The target was an MmcQ/YjbR family DNA-binding protein from Tessaracoccus: MPHAFDPHHPTLVRVRQLALALPGAAEKLVVGHPAFYTRKVFAYFGMSYKTGDTWTHNPVSVSVLLPDDERLALLEEARCFVPGYIGPAGFVGVLLDDATDWEEIGELLEESFRLTAGARLVAALDGRHRSS

The starting binder was an antibody Fv, numbered sequentially along each chain: VH: DVQLQESGPSLVKPSQTLSLTCSVTGDSDEDAFWSWIRKFPGNRLEYMGYVFQGGHTNYNPSLKSRISITRDTSKNQYYLDLNSVTTEDTATYYCANINNFYWGQGTLVTVSA VL: DIVLTQSPATLSVTPGNSVSLSCRASQSVGTSLHWYQQKSHESPRLLIKYASTLASGIPSRFSGSGSGTDFTLSINSVETEDFGMYFCQQSFAPQLTFGGGTKLEIK

A model of the two together, with the target as the first chain:
């Protein structure tokens, strides 16, 4: 049976590990795509996007919410895209491959979490950083 | 269980604004795409648009100049405003959650002089 | 817009026989294609989600198949309550679209 995504894709597993390490994070499907959330979704995996009249289906990618200036700066890079459904809300997609800087991805996930999770969970994350 | 219920007028005059409310009861999903869909006489279904977190919207281009979809999270409601209606806007209007496939019961709105 | 073309427009069947309904998309929608039944004066009822997953509470005589552009809804041994309209809908693109419908009627 075809899926919208490979639930065992190694890159998805790695994104999941990073996302679920954040305080209170859980996983669900949104319009058929894996999404990581607390109060709100802070990351989507494999969101489709449009170039001209052509859609790219389920790219190996992660989409995160960022401040507009950082989002616009990333959108100048070839690996970044405006994801379907969620792009108007400020999400930016990042294609993932063998050259991916996973420390950068972790930082993007954390930044998106800080914008979405609310003060209590952000404080929990800050407590973890202080004890490390 | 989540339930959606449309409310508003059943009769609207041409050139007026059609205004409907969708009331959501049960579990509310902040990340849902809260949608309006309508069914014309003759059984054609048309997606109208949705509102997403933060008030961000996506509208059917054929309606873009006339449609507004807004949300009041404190009341767990979202709204459709369709401006400058004509008799061609006569339809049954549904609110829907397209992520979880919830549909309201529908409300027939007739546009007639 | 992604156009969904359903065929046939009307399908006449004797209860007990099996039928297949077609939905073709103008471009690939992956598996983001859903099937609904709608009877007069009722809301759409989800039958199949994501091409082939049977929705909760739907009898196993309903099944879906396909991916990309060609999709099929199958009803094995049609029952009298199955008569009505059937629509496909894609959610691959945010601008959702519906097929024109297939009317299933008694022969």
């Amino acid at each position: 049976m075809p899926h919208a995504f490979d639930p065992h894709h190694p890159t998805l597993v790695r994104v999941r590990q990073l996302a679920l390490a954040l305080p209170g994070a859980a996983e669900k499907l949104v319009v058929g795509h894996p999404a990581f959330y607390t109060r709100k979704v802070f990351a989507y995996f494999g969101m489709s996007y449009k170039t001209g009249d052509t859609w790219t289906h389920n790219p190996v990618s992660v989409s995160v919410l960022l401040p507009d200036d950082e989002r616009l700066a990333l959108l100048e890079e070839a690996r970044c895209f405006v994801p379907g459904y969620i792009g108007p809300a400020g999400f930016v997609g990042v294609l993932l491959d063998d050259a991916t800087d996973w420390e950068e991805i972790g930082e993007l996930l954390e930044e998106s979490f800080r914008l979405t999770a609310g003060a209590r969970l952000v404080a929990a994350l800050d407590g973890r950083h202080r004890s490390s | 269980d989540v339930q959606l219920q449309e409310s508003g007028p059943s009769l609207v005059k041409p050139s007026q604004t059609l205004s409907l409310t969708c009331s959501v009861t049960g579990d509310s999903d902040e990340d849902a795409f809260w949608s309006w869909i309508r069914k014309f006489p003759g059984n054609r279904l048309e997606y109208m648009g949705y509102v997403f977190q933060g008030g961000h919207t996506n509208y059917n281009p054929s309606l873009k100049s006339r449609i507004s979809i807004t949300r009041d999270t404190s009341k767990n409601q979202y709204y459709l405003d369709l401006n400058s209606v004509t008799t061609e806007d006569t339809a049954t209007y549904y609110c829907a959650n397209i992520n979880n496939f919830y549909w309201g019961q529908g409300t027939l709105v007739t546009v007639s002089a | 817009d992604i156009v969904l073309t359903q065929s046939p427009a009307t399908l006449s069947v004797t209860p007990g026989n099996s039928v297949s309904l077609s939905c073709r998309a103008s471009q690939s929608v992956g598996t983001s294609l859903h099937w609904y039944q709608q009877k007069s004066h009722e809301s759409p009822r989800l039958l199949i989600k994501y091409a082939s997953t049977l929705a909760s509470g739907i009898p196993s005589r309903f099944s879906g198949s396909g991916s990309g552009t060609d999709f099929t809804l199958s009803i094995n041994s049609v029952e009298t309550e199955d008569f009505g309209m059937y629509f496909c809908q894609q959610s691959f693109a945010p601008q959702l679209t519906f097929g024109g419908g297939t009317k299933l009627e008694i022969k």

At the site, target Tyr85 lay between the two antibody chains. The heavy chain faced target Lys28, Val30, Val31, Lys40 and the Pro88–Ala89 patch, while light CDR3 covered target Trp55 and His57. All structures were modelled, and every statement about binding is a prediction from those models, not a measurement.

## Step 1: light Gly30

After light Gly30 to Asn, the binder likely bound as before. Glycine had grazed target His57, and asparagine also reached target His3, Ala4 and Asn58, but only glancingly. Heavy Asp31 stopped packing on target Lys28. The starting design stayed.

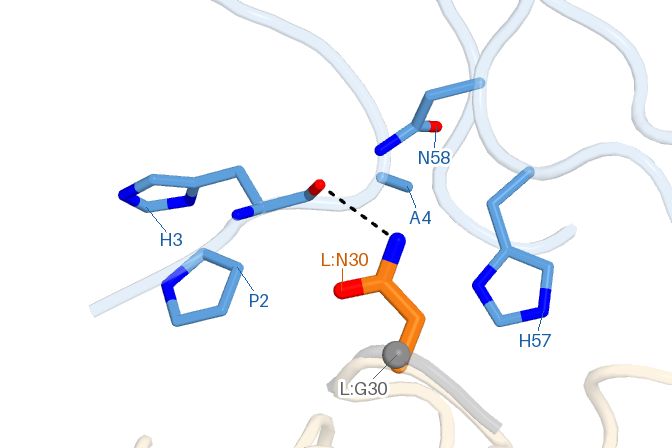
Light Gly30 to Asn near target His3, Ala4, His57 and Asn58, with the old side chain gray, the new orange and the target blue. Only one of the repeated predictions is pictured each time, with dashes for its possible hydrogen bonds; the description keeps to bonds found in a majority of the models.

## Step 2: heavy Asp31 and Phe33, light Tyr50

Heavy Asp31 to Val, heavy Phe33 to Tyr and light Tyr50 to Arg left a far weaker predicted binder, with no reliable pose. Asp31 had formed a salt bridge with target Lys28, which valine cannot do. Both aromatics had rested against target Val31, a greasy spot that may dislike added polarity. All three were dropped.

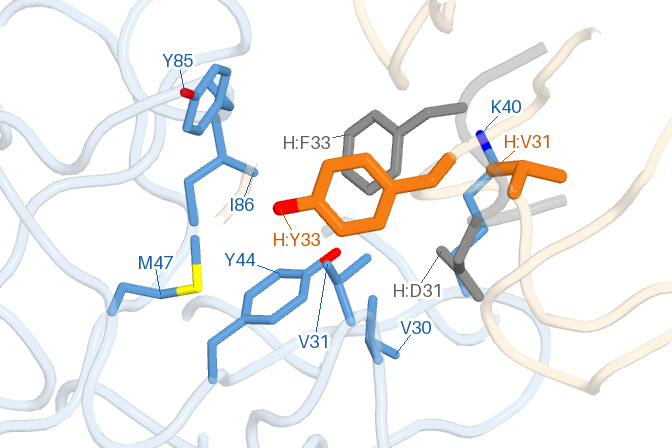
Heavy Phe33 to Tyr and Asp31 to Val, with target Val30, Val31, Lys40 and Tyr85.

## Step 3: heavy His56 and Asn58

Heavy His56 to Ala with heavy Asn58 to Leu likely made the binder tighter than the best design so far. In CDR2, alanine gave up histidine's hydrogen bond to the target Pro88 backbone but still packed on target Pro88 and Ala89, so a small nonpolar group seemed enough. Neither residue at heavy 58 held a steady contact, while light Leu96 gained packing on target Tyr85. Both replacements were kept, their shares unresolved.

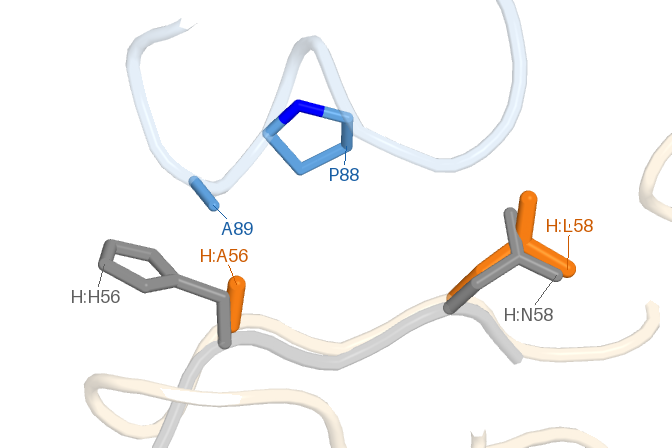
Heavy His56 to Ala and Asn58 to Leu, with target Pro88 and Ala89.

## Step 4: heavy Gln53, light Pro94

Heavy Gln53 to Pro with light Pro94 to Val sharply weakened predicted binding, and the model found no dependable placement. Gln53 had only brushed the target, whereas Pro94 had packed on target Trp55, Gly84 and Tyr85. Adding one proline and removing another could have reshaped both loops. Neither was kept.

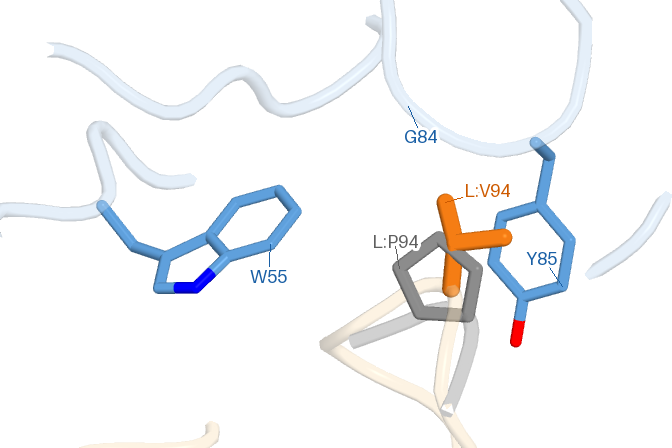
Light Pro94 to Val, laid onto the earlier pose, by target Trp55, Gly84 and Tyr85.

## Step 5: light Ser52

With light Ser52 to Arg, predicted binding stayed put. Neither side chain at this CDR2 position held a steady contact, so the new charge apparently had no partner. Serine stayed.

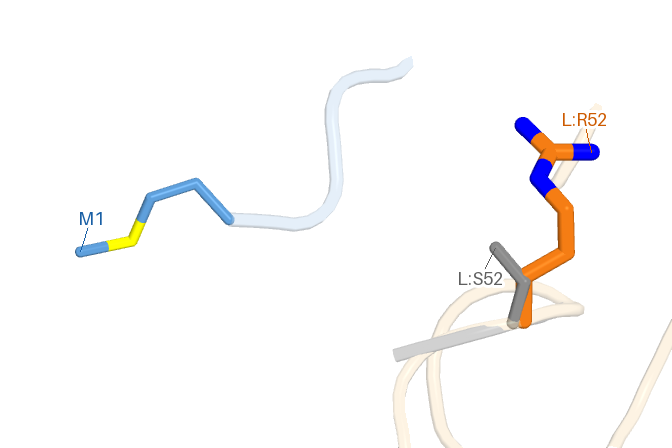
Light Ser52 to Arg, with target Met1.

## Step 6: heavy Asp31 and Ile98, light Val29

After heavy Asp31 to Asn, heavy Ile98 to Met and light Val29 to Leu, the binder likely bound far more loosely. Asparagine kept the packing and added a hydrogen bond to the target Arg39 backbone, but lost the salt bridge to target Lys28. That suggested charge mattered here, although the other two replacements also lost faint contacts and light Leu96 stopped packing on target Tyr85. The set was discarded.

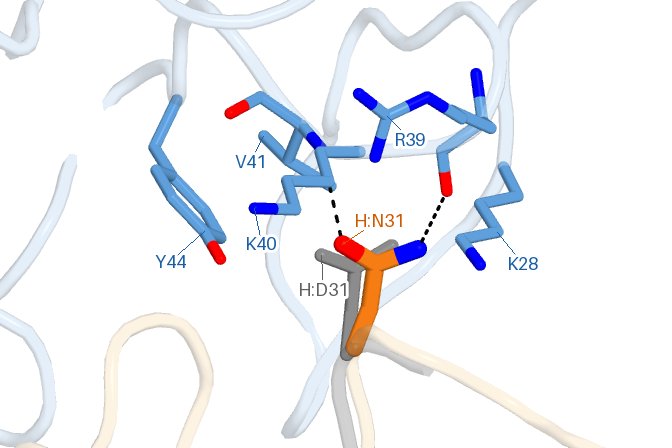
Heavy Asp31 to Asn among target Lys28, Arg39, Lys40 and Val41.

## Step 7: heavy Asp29 and Phe33, light Phe92

Heavy Asp29 to Glu, heavy Phe33 to Asn and light Phe92 to Tyr left a much weaker predicted binder with no trustworthy pose. Glutamate retained the charge that had paired with target Lys28, and tyrosine the ring that had met target Trp55. My main suspect was asparagine, a poor substitute for a ring against target Val31, Tyr85 and Ile86. None was kept.

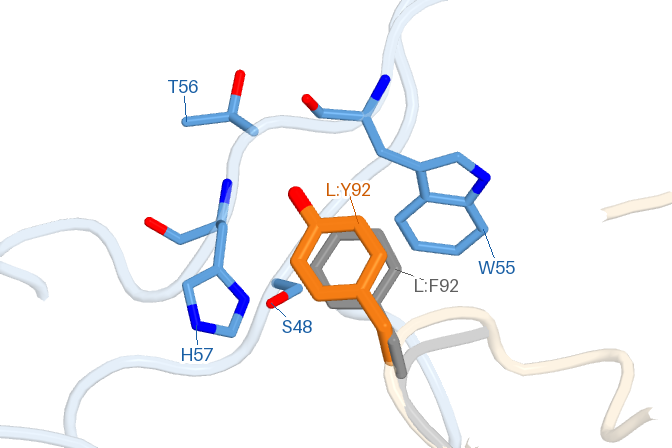
Light Phe92 to Tyr, laid onto the earlier pose, by target Ser48, Trp55 and His57.

## Step 8: heavy Gln53, light Thr31 and Ser32

Heavy Gln53 to Arg, light Thr31 to Ser and light Ser32 to Phe likely made the binder tighter. Where glutamine had just skimmed the surface, the longer arginine packed on target Lys40 and Phe91 and hydrogen-bonded to the target Val41 backbone. Phenylalanine gave an idle position contacts with target Ala4, Gly32 and His33. Those gains probably outweighed losing light Thr31's faint contact and light Leu96's packing. All three went forward.

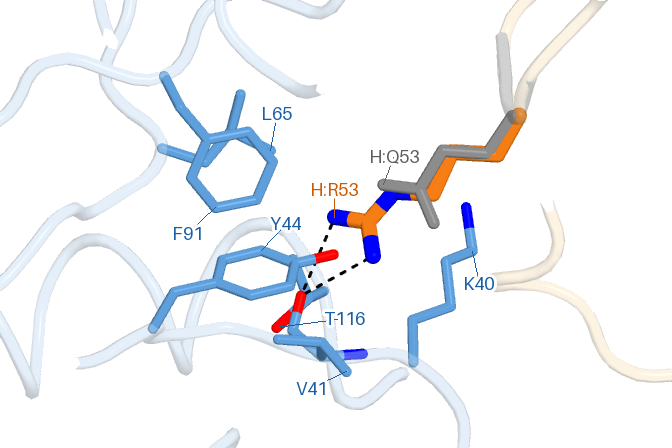
Heavy Gln53 to Arg by target Lys40, Val41 and Phe91.

## Step 9: light Pro94 and Leu96

Light Pro94 to Ile with light Leu96 to Ile greatly weakened predicted binding. Ile94 still met target Trp55 and Tyr85, adding a backbone hydrogen bond to the latter, but lost target Gly84, and Ile96 made no steady contact. The pose shifted, pulling heavy Asn99 off target Val30 and Val31 and heavy Phe33 off target Ile86. The pair was dropped.

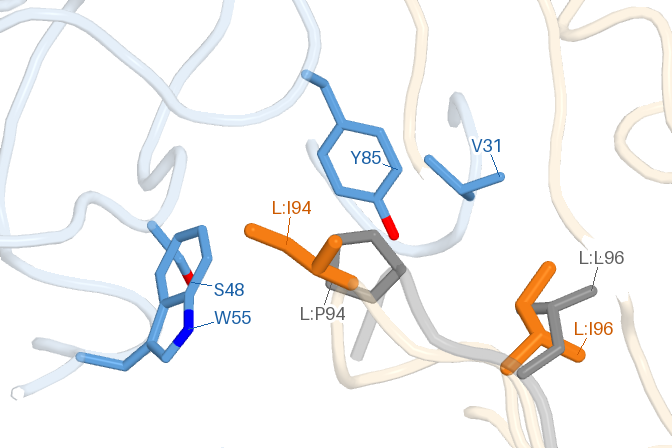
Light Pro94 to Ile and Leu96 to Ile near target Trp55 and Tyr85, with the old binder laid onto the new pose.

## Step 10: light Phe92

With light Phe92 to Leu, predicted binding went up. Leucine kept the packing on target Ser48, Trp55 and His57, and its backbone gained a hydrogen bond to target Ser48. Light Ile2 now packed on target Trp55, and light Gln27 hydrogen-bonded to the backbone of target Asp53 and Trp55, though light Phe32 lost target Gly32. The smaller side chain may have let the light chain settle closer. It was kept.

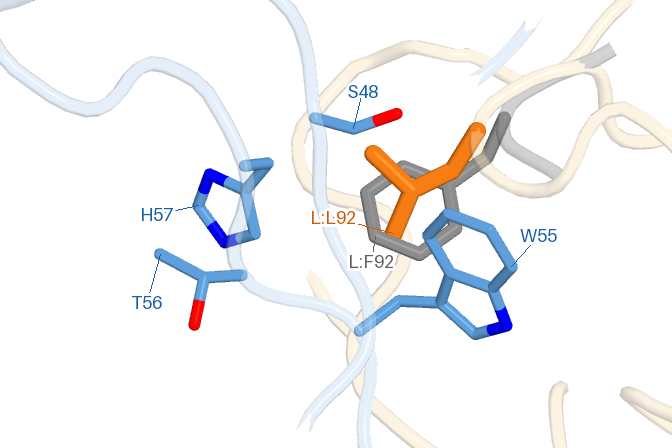
Light Phe92 to Leu against target Ser48, Trp55 and His57.

## Step 11: heavy Tyr50, light Ser91 and Ala93

After heavy Tyr50 to Gln, light Ser91 to Gly and light Ala93 to Leu, the binder likely bound far more loosely, with no convincing pose. Tyr50 and Ser91 had both hydrogen-bonded to target Tyr85, and Ala93 had touched target Trp55. A lost ring, a floppier loop or crowding could each have been responsible. All were dropped.

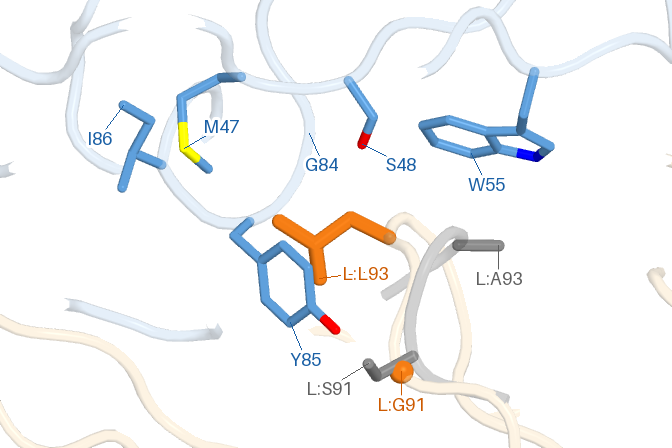
Light Ala93 to Leu and Ser91 to Gly, laid onto the earlier pose, by target Trp55 and Tyr85.

## Step 12: heavy Phe33, light Tyr50 and Pro94

Heavy Phe33 to Leu, light Tyr50 to Val and light Pro94 to Trp left a far weaker predicted binder that could not be placed reliably. Valine could not reproduce tyrosine's hydrogen bond to the target Gly32 backbone, leucine offered less surface to target Tyr85, and tryptophan may have overfilled proline's spot. None went forward.

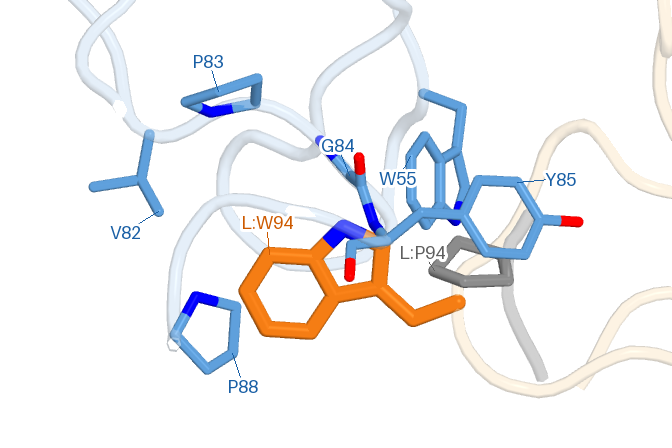
Light Pro94 to Trp by target Trp55, Gly84 and Tyr85.

## Step 13: light Pro94 and Leu96

Light Pro94 to Leu with light Leu96 to Tyr likely made the binder far looser. Leu94 kept proline's partners, and Tyr96 packed on target Tyr85. Across the interface, however, heavy Asp29 lost its salt bridge to target Lys28, and heavy Asp31 its packing on target Lys28 and Lys40. Extra bulk may have tilted the Fv. Both were discarded.

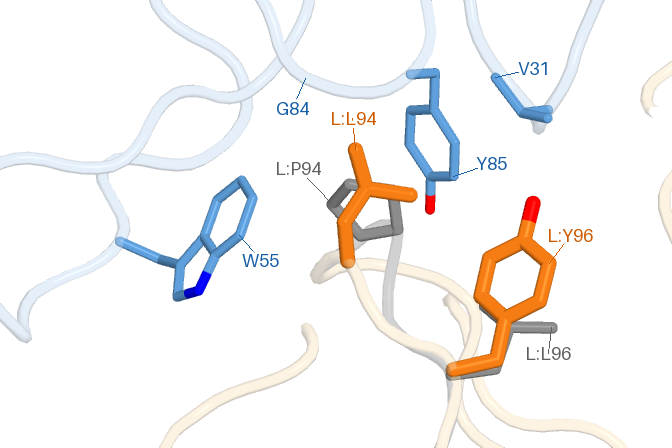
Light Pro94 to Leu and Leu96 to Tyr, with target Trp55, Gly84 and Tyr85.

## Step 14: light Phe32 and Leu92

Light Phe32 to Ala with light Leu92 to Phe weakened predicted binding. Alanine lost the ring's contacts with target Ala4, His33, His57 and Asn58. Phe92 lost target Ser48, and the light Ile2 and Gln27 contacts vanished, mirroring step 10. That reversal obscured alanine's own cost. Neither was kept.

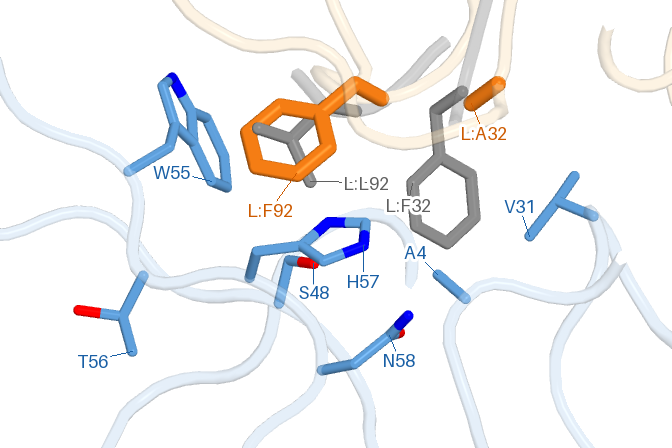
Light Leu92 to Phe and Phe32 to Ala, with target Ala4, Ser48, Trp55 and His57.

## What the target wants

The best design came from step 10 and was predicted to bind far better than the start. It carried heavy Arg53, Ala56 and Leu58, and light Ser31, Phe32 and Leu92: VH: DVQLQESGPSLVKPSQTLSLTCSVTGDSDEDAFWSWIRKFPGNRLEYMGYVFRGGATLYNPSLKSRISITRDTSKNQYYLDLNSVTTEDTATYYCANINNFYWGQGTLVTVSA VL: DIVLTQSPATLSVTPGNSVSLSCRASQSVGSFLHWYQQKSHESPRLLIKYASTLASGIPSRFSGSGSGTDFTLSINSVETEDFGMYFCQQSLAPQLTFGGGTKLEIK

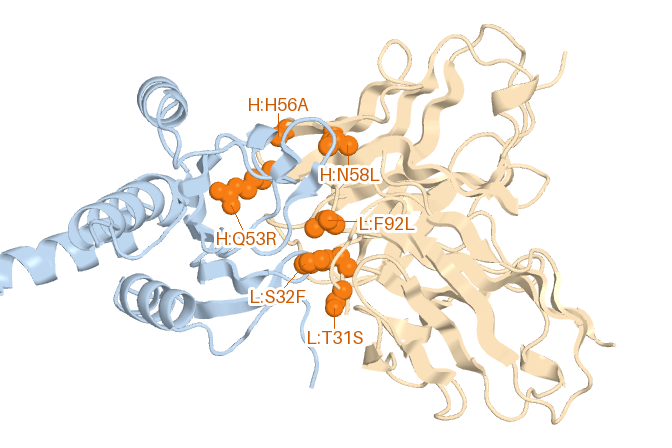
The final complex, target pale blue and binder pale orange, with changed side chains as orange spheres.

The predictions favored acidic heavy 29 and 31 against target Lys28, and a cradle for target Tyr85 made of aromatic heavy Phe33 and Tyr50 plus light Ser91 and Pro94. Around that core, they favored long heavy Arg53 reaching target Val41, small heavy Ala56 on target Pro88, and rings at light 32 and 50 near target Ala4. Only the preference for leucine over phenylalanine at light 92, beside target Trp55, was an isolated gain.

They argued against neutralizing heavy Asp31 or replacing heavy Phe33 or light Pro94, though those changes always came with others. Polar additions that made no firm contact brought no predicted benefit.